The target was a fibronectin type-III domain-containing protein from unclassified Bacteroidota.

Target sequence: MESYTQYFWKVIANDGQGNSVEGPVWGFTTLLVNLPPYAPDNPMPIDGAENQSIETDISWDCTDPENDPMAYLVYFGKGALPGEYISVQLETTFDPGTLEPNTEYFWQIQVYDYTGNFTEGPVWSFTTEAE

Starting minibinder sequence: SLDELDEEIAKSLLEIIKNSKDNEIIAESVIEAYKKSRNNPELQKEVVRALVKAIKREPKKSIPLLRALAYVIVNMHEDEEFQKEILKELQ

Folding the sequences together gives this model.
């Protein structure tokens, strides 16, 4: 299904001294209001972290300045993703349970918004402590 | 009315969701049926329950079906009780 939305905008530049310049009015037409959600960020553990507890959870931030609802697909595992675990959830934390020691884990978050679009986050990793 | 046509389309898509063996077709049908039943919350719940049933039929992880689940879960944010019911059933 296609929908059309026209947008009009201009740039007003200020020099901080009371002067301003007004740019031209520009317009464009969209065939679909279809912007993907923001990517998740601020992984915990930090990407590439070593010596992490075998009981660690993972967490991330995903902010929406308009408070739009979001859901997450969580991929987690050893070796190649999508790995052994896939979860659909609303929370920005995931408990993978007890992990193997001295083992590198990989994870990725896909963010879904109410429009049906999604964004694939970066692949993050950490290595657990020796035990 | 256009709303009545949309609901008839949603009901037809619901039958596809229940009877198809193709998870890509099921996932696409869920998303469309959910959109077409926007003015009929009970029909929307039937669509979601059919998706859950499809997910549970296959013990293997079906990414297309889980993506459709993410879509409907985020779009039922104002019905937290139903959201919790669906997510709990899939635990």
């Amino acid at each position: 299904m296609e929908s059309y939305t026209q947008y009009f905008w201009k740039v007003i530049a200020n020099d901080g001294q009371g002067n301003s310049v007004e740019g031209p009015v520009w317009g464009f037409t969209t065939l679909l209001v279809n912007l993907p959600p923001y990517a998740p960020d601020n992984p915990m553990p930090i990407d590439g972290a070593e010596n992490q507890s075998i009981e660690t959870d993972i967490s991330w931030d995903c902010t929406d300045p308009e408070n739009d609802p979001m859901a997450y697909l969580v991929y987690f595992g050893k070796g190649a993703l999508p790995g052994e675990y896939i979860s659909v959830q609303l929370e920005t934390t995931f408990d993978p349970g007890t992990l193997e020691p001295n083992t590198e884990y990989f994870w990725q978050i896909q963010v879904y918004d109410y429009t049906g679009n999604f964004t694939e986050g970066p692949v993050w990793s950490f290595t657990t402590e020796a035990e | 009315s256009l709303d009545e046509l949309d609901e008839e389309i949603a009901k037809s898509l619901l039958e596809i969701i229940k009877n198809s063996k193709d998870n890509e077709i099921i996932a696409e049908s869920v998303i469309e049926a959910y959109k077409k039943s926007r003015n009929n919350p009970e029909l929307q719940k039937e669509v979601v329950r059919a998706l859950v049933k499809a997910i549970k039929r296959e013990p293997k992880k079906s990414i297309p079906l889980l993506r459709a689940l993410a879509y409907v879960i985020v779009n039922m944010h104002e019905d937290e009780e139903f959201q919790k019911e669906i997510l709990k059933e899939l635990q």

All structures and effects of sequence changes were inferred from computational predictions, not measured.

The first variant changed L to Y at position 66, in binder helix 4, where leucine lay against target I86 and V88. With this replacement, the predicted association seemed to improve, and the variant became the incumbent, the design to beat. The binder shifted, Y66 kept only I86, and binder A70 reached target V88. The larger ring may have seated the helix better on this hydrophobic strand.

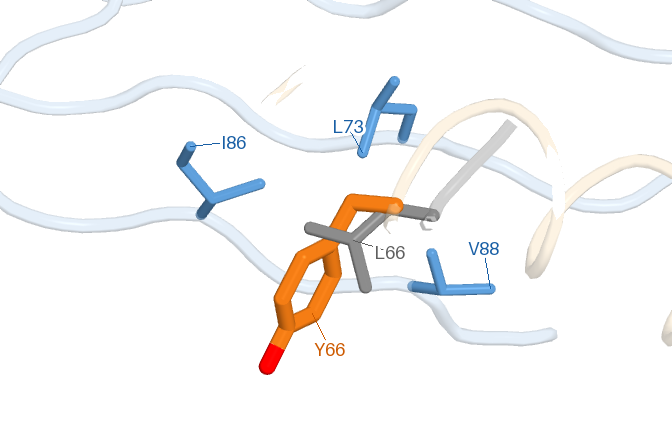
L to Y at position 66, with the old side chain gray, the new one orange and target L73, I86 and V88 blue. Here and below, any dashes link polar atoms that lie close in one sampled model; some don't hold up in repeat predictions, and the text doesn't count them.

Next came V to Y at position 74 and H to V at position 77. The valine had nestled among target P69, M70, A71, Y112, D113 and Y114, while the loop histidine touched P69. The modelled interface was likely worse than the incumbent's. The binder docked differently, Y74 retained only P69, and V77 had no lasting contact. Tyrosine was perhaps too bulky for the valine's niche, though either replacement could have contributed.

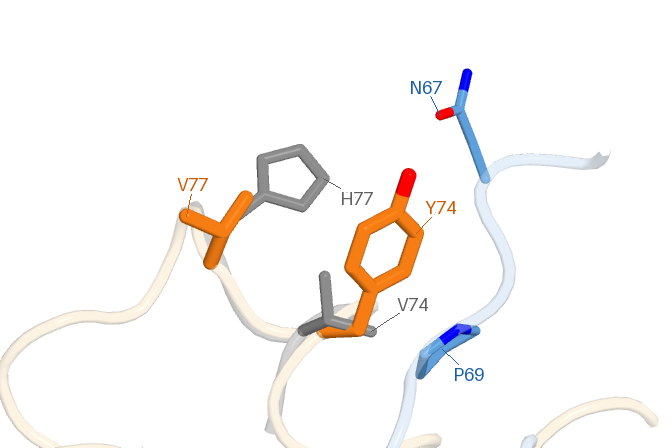
V to Y at position 74 and H to V at position 77, with target N67 and P69 and the old binder overlaid on the new pose.

Replacing A with I at position 70 enlarged a helix 4 side chain facing target V88 and Y112. This lowered predicted affinity. Isoleucine additionally reached target A71, Y72 and L73, but binder Y71 lost target G116, and binder V74 lost target P69 and M70. Extra bulk apparently gained local contacts at its neighbours' expense.

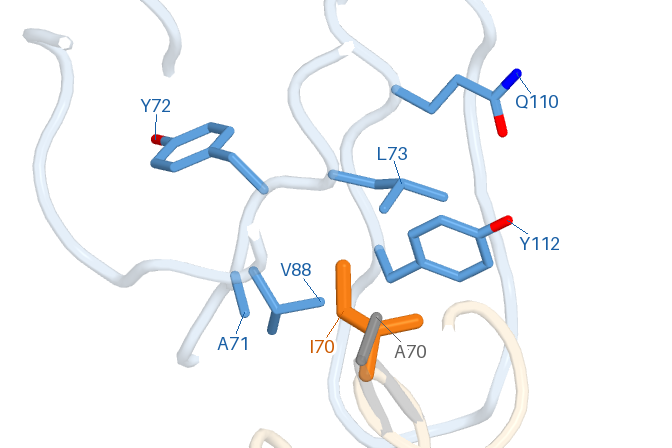
A to I at position 70, with target A71, Y72, L73, V88 and Y112.

Another variant combined Y to M at position 66, R to H at position 67 and L to A at position 87. Tyrosine had touched target I86, arginine had grazed target L73, Y75, Q110, Y112 and E120, and the helix 5 leucine had covered target V88 and L90. The computed interaction was greatly weakened. In a shifted pose, M66 met I86 and V88 and H67 hydrogen-bonded to Y112, but A87 made no steady contact. Losing leucine's packing or arginine's charge may have outweighed these gains.

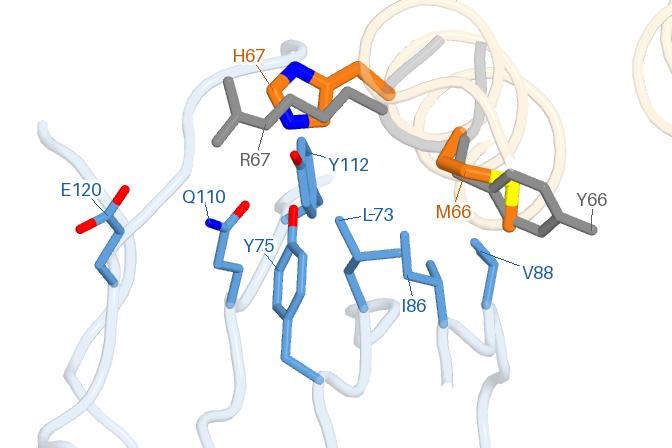
R to H at position 67 and Y to M at position 66, with target I86, V88, Y112 and E120.

R to M at position 67 was then paired with N to G at position 75. Arginine had skimmed the target around Q110 and E120, while asparagine rested on target Y114 and hydrogen-bonded to its backbone. The predicted association seemed to deteriorate sharply. No reliable pose emerged, so the effects of removing a charge and a hydrogen bond could not be separated.

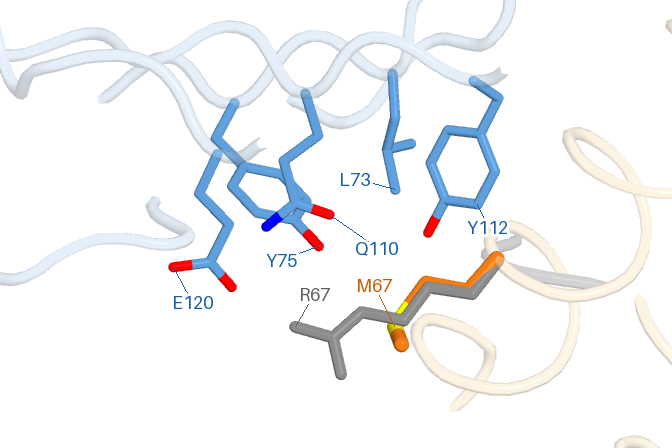
R to M at position 67, overlaid on the earlier pose, with target Q110, Y112 and E120.

A to G at position 70 removed the methyl group that met target V88 and Y112. The modelled interface was likely poorer than the incumbent's. Glycine only brushed target L73, V88 and Y112, and binder V74 lost target P69, although binder R67 gained a hydrogen bond to target Q110. Alanine probably filled this tight space better, and it also favors a helix more than glycine does.

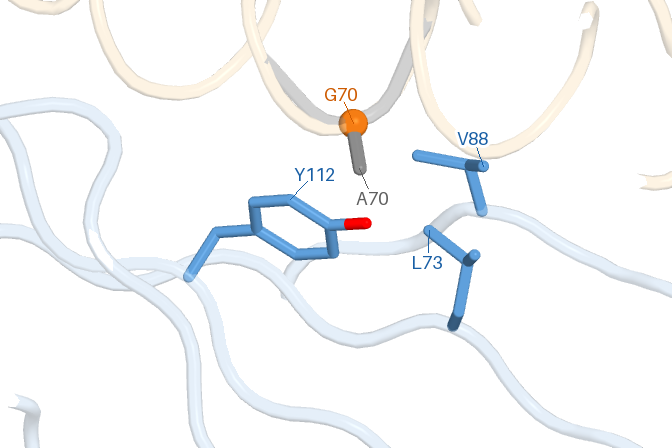
A to G at position 70, with target L73, V88 and Y112 and the old binder overlaid on the new pose.

I to V at position 63 accompanied R to K at position 67, both in helix 4. Isoleucine had touched target P82, and arginine had lain loosely across the target's strands. The pair raised predicted affinity and was carried forward. V63 kept P82, while K67 grazed target L73, Y75, Q110 and Y112. Binder H77 gained target Y114 as binder V74 lost target P69. Smaller side chains of similar chemistry may have let the helix settle, though neither was tested alone.

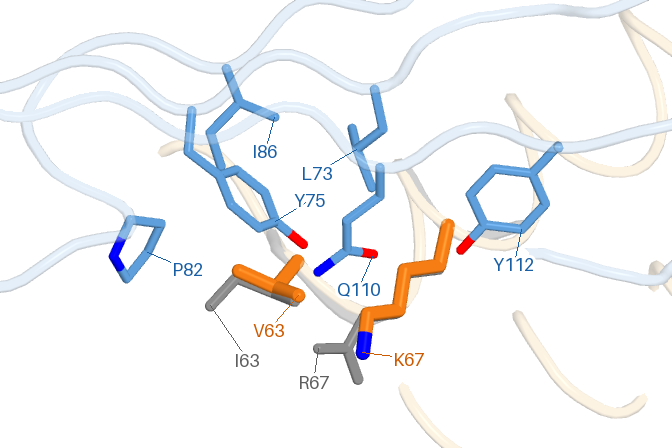
R to K at position 67 and I to V at position 63, with target Y75, P82 and Y112 and the old binder overlaid on the new pose.

S to E at position 12, K to L at position 36 and V to A at position 52 altered helices 1, 2 and 3 at sites without steady target contact. In this variant the computed interaction was strengthened, and all three joined the incumbent. None of the new residues engaged the target, but binder Q83 now met target L90. Any benefit was presumably indirect.

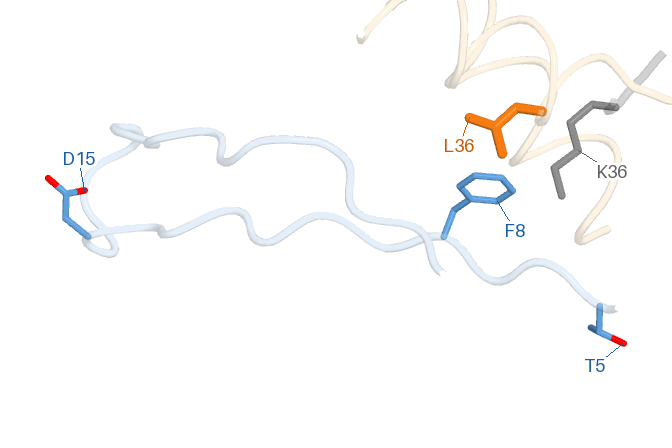
K to L at position 36, with target T5, F8 and D15.

The next variant carried E to A at position 32, V to F at position 74 and Q to L at position 83. Glutamate had no steady partner, valine occupied the niche between target M70 and Y114, and glutamine touched target L90. The predicted association seemed to deteriorate severely, leaving no dependable pose. As with tyrosine earlier, an aromatic ring at position 74 was a plausible but unisolated cause.

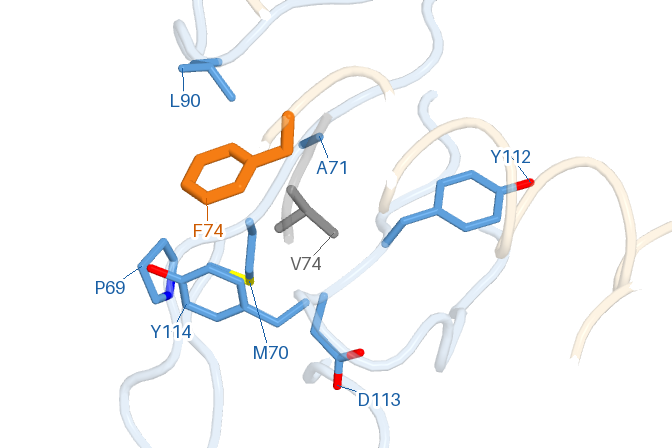
V to F at position 74, with target P69, M70, A71, Y112 and Y114.

I to L at position 9, outside the interface, came with K to Y at position 67, where lysine had brushed the patch around target Y75 and Y112. The modelled interface was likely far worse than the incumbent's, and the binder could not be placed with confidence. Together with the histidine and methionine variants, this suggested a preference for a flexible, positively charged residue at position 67.

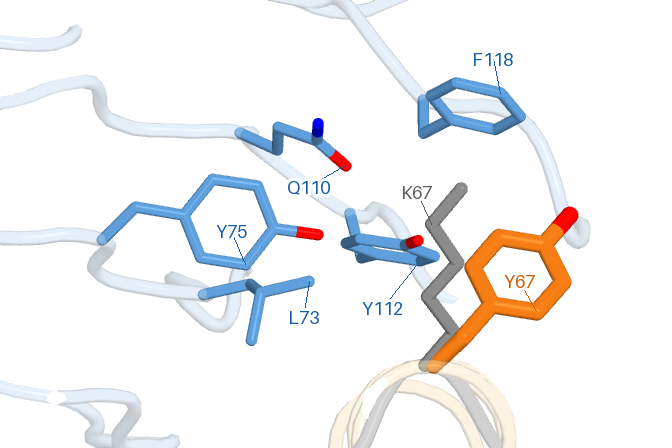
K to Y at position 67, overlaid on the earlier pose, with target L73, Y75, Q110 and Y112.

E to K at position 8 was combined with H to Q at position 77. Glutamate had made no regular target contact, whereas histidine lay against target P69 and Y114. The replacements lowered predicted affinity substantially. The binder shifted, and Q77 retained only P69. The histidine ring may have suited the proline and tyrosine rings better, although the charge reversal in helix 1 could also have mattered.

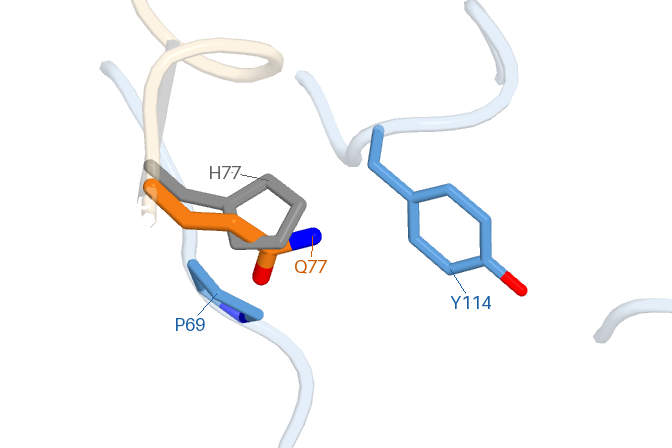
H to Q at position 77, with target P69 and Y114.

V to T at position 63 and Y to W at position 66 replaced a valine touching target P82 and a tyrosine touching target I86 and S87. The computed interaction was weakened. Tryptophan added target V88, but threonine left P82 and merely grazed target Y75 and I86, while binder K61 lost I86. The polar threonine or the larger ring may have unsettled this end of the helix.

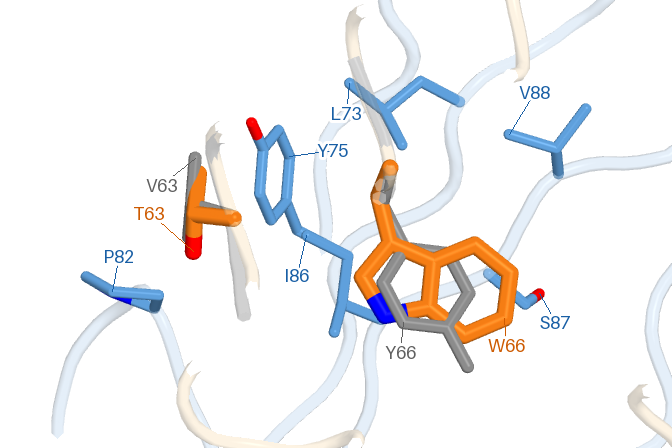
Y to W at position 66 and V to T at position 63, with target P82, I86, S87 and V88.

E to L at position 12 and L to P at position 13 were tried with I to V at position 73. Only the isoleucine had steadily touched the target, at V88. The predicted association seemed to deteriorate. V73 still met V88, so the contacts offered no explanation, but proline, lacking a backbone amide hydrogen, may have disturbed helix 1.

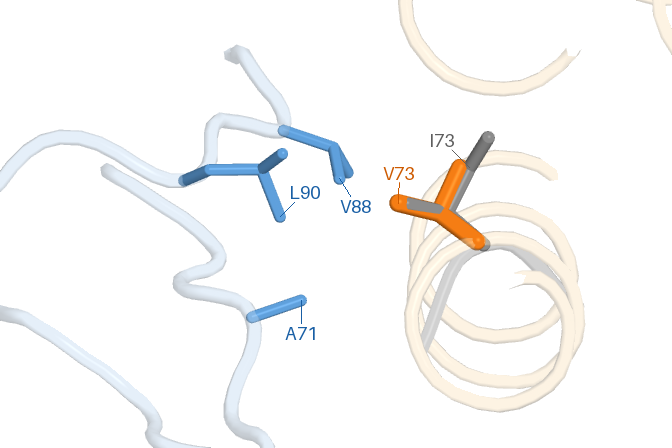
I to V at position 73, with target A71, V88 and L90.

Three leucines were then replaced: L to Q at position 13, L to Q at position 69 and L to Y at position 87. The first lay outside the interface, the second touched target V88, and the third touched target V88 and L90. The modelled interface was likely much worse than the incumbent's, with no trustworthy pose. More polar side chains may have suited this hydrophobic patch poorly or loosened the binder's own fold.

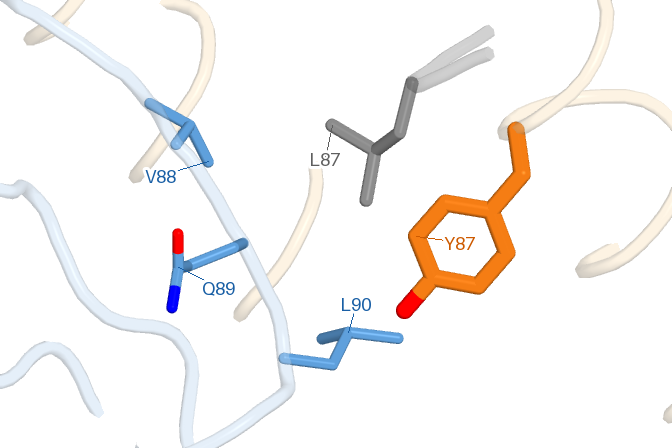
L to Y at position 87, overlaid on the earlier pose, with target V88, Q89 and L90.

A to V at position 70 and Y to H at position 71 changed neighbours in helix 4. Alanine had faced target V88 and Y112, and tyrosine had covered target G116. The pair greatly lowered predicted affinity, and no reliable pose remained. Branched valine may have crowded the site, as isoleucine apparently had, though losing the tyrosine could also have contributed.

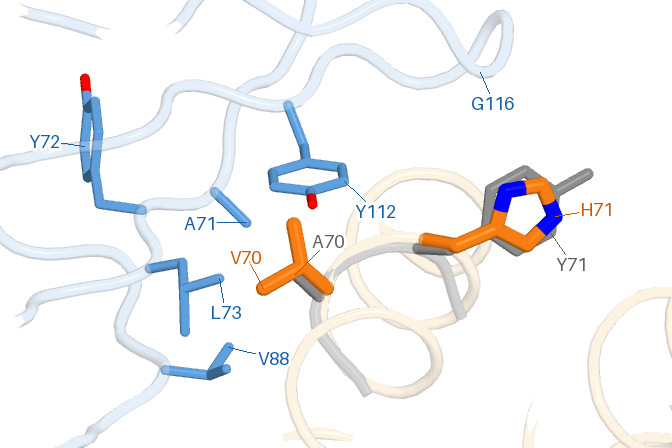
A to V at position 70 and Y to H at position 71, overlaid on the earlier pose, with target V88, Y112 and G116.

K to Q at position 35, a helix 2 site without steady target contact, accompanied N to G at position 75, where asparagine had hydrogen-bonded to the backbone of target Y114. The computed interaction was strengthened, and both replacements were kept. Neither new residue held a target contact, but binder Y66 gained target V88, perhaps through a small adjustment of helix 4. The hydrogen bond thus appeared dispensable, which cast suspicion on methionine 67 in the earlier variant containing G75.

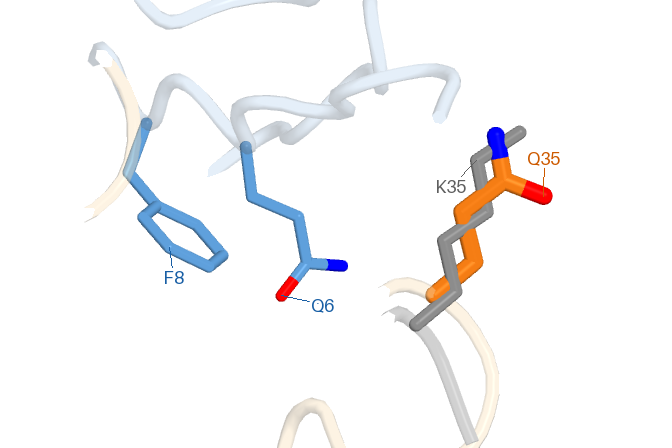
K to Q at position 35, with target Q6 and F8.

This incumbent was the best design overall, with a confidently modelled interface predicted to be far better than the starting one. It carried E12, Q35, L36, A52, V63, Y66, K67 and G75.

Final sequence: SLDELDEEIAKELLEIIKNSKDNEIIAESVIEAYQLSRNNPELQKEVVRALAKAIKREPKKSVPLYKALAYVIVGMHEDEEFQKEILKELQ

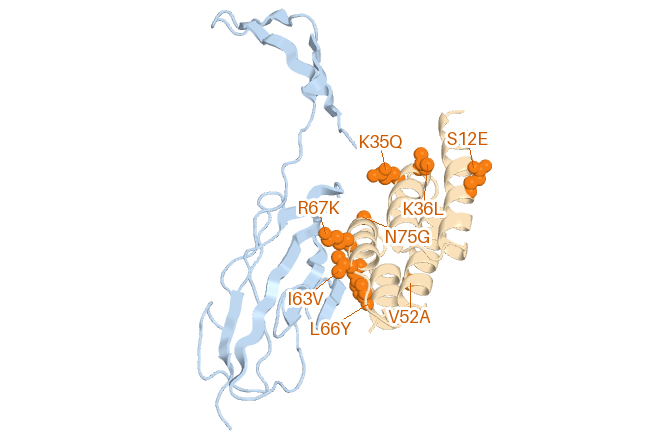
The final complex, with the target pale blue, the binder pale orange and side chains that differ from the start as orange spheres.

The predictions favored a binder that laid helix 4 across the target's hydrophobic and aromatic strand residues I86, V88 and Y112. Its centre called for compact side chains: alanine at position 70, against target V88 and Y112, and valine at 74, between target M70 and Y114. Rings served well around them, with tyrosine at 66 on target I86 and V88, tyrosine at 71 on target Y112 and G116, and histidine at 77 on target P69 and Y114. Binder L69, Q83 and L87 covered the target's V88 and L90 patch, binder K61 and V63 met target I86 and P82 respectively, and position 67 did best with a flexible positive side chain.

The predictions disfavored either glycine or a branched residue at position 70. On the less direct evidence of combined replacements, they also disfavored aromatics at 74, loss of charge at 67, loss of histidine at 77, replacement of the leucines at 69 and 87, and proline within helix 1. Fitting each side chain to its space appeared to matter more than adding contacts or preserving every hydrogen bond.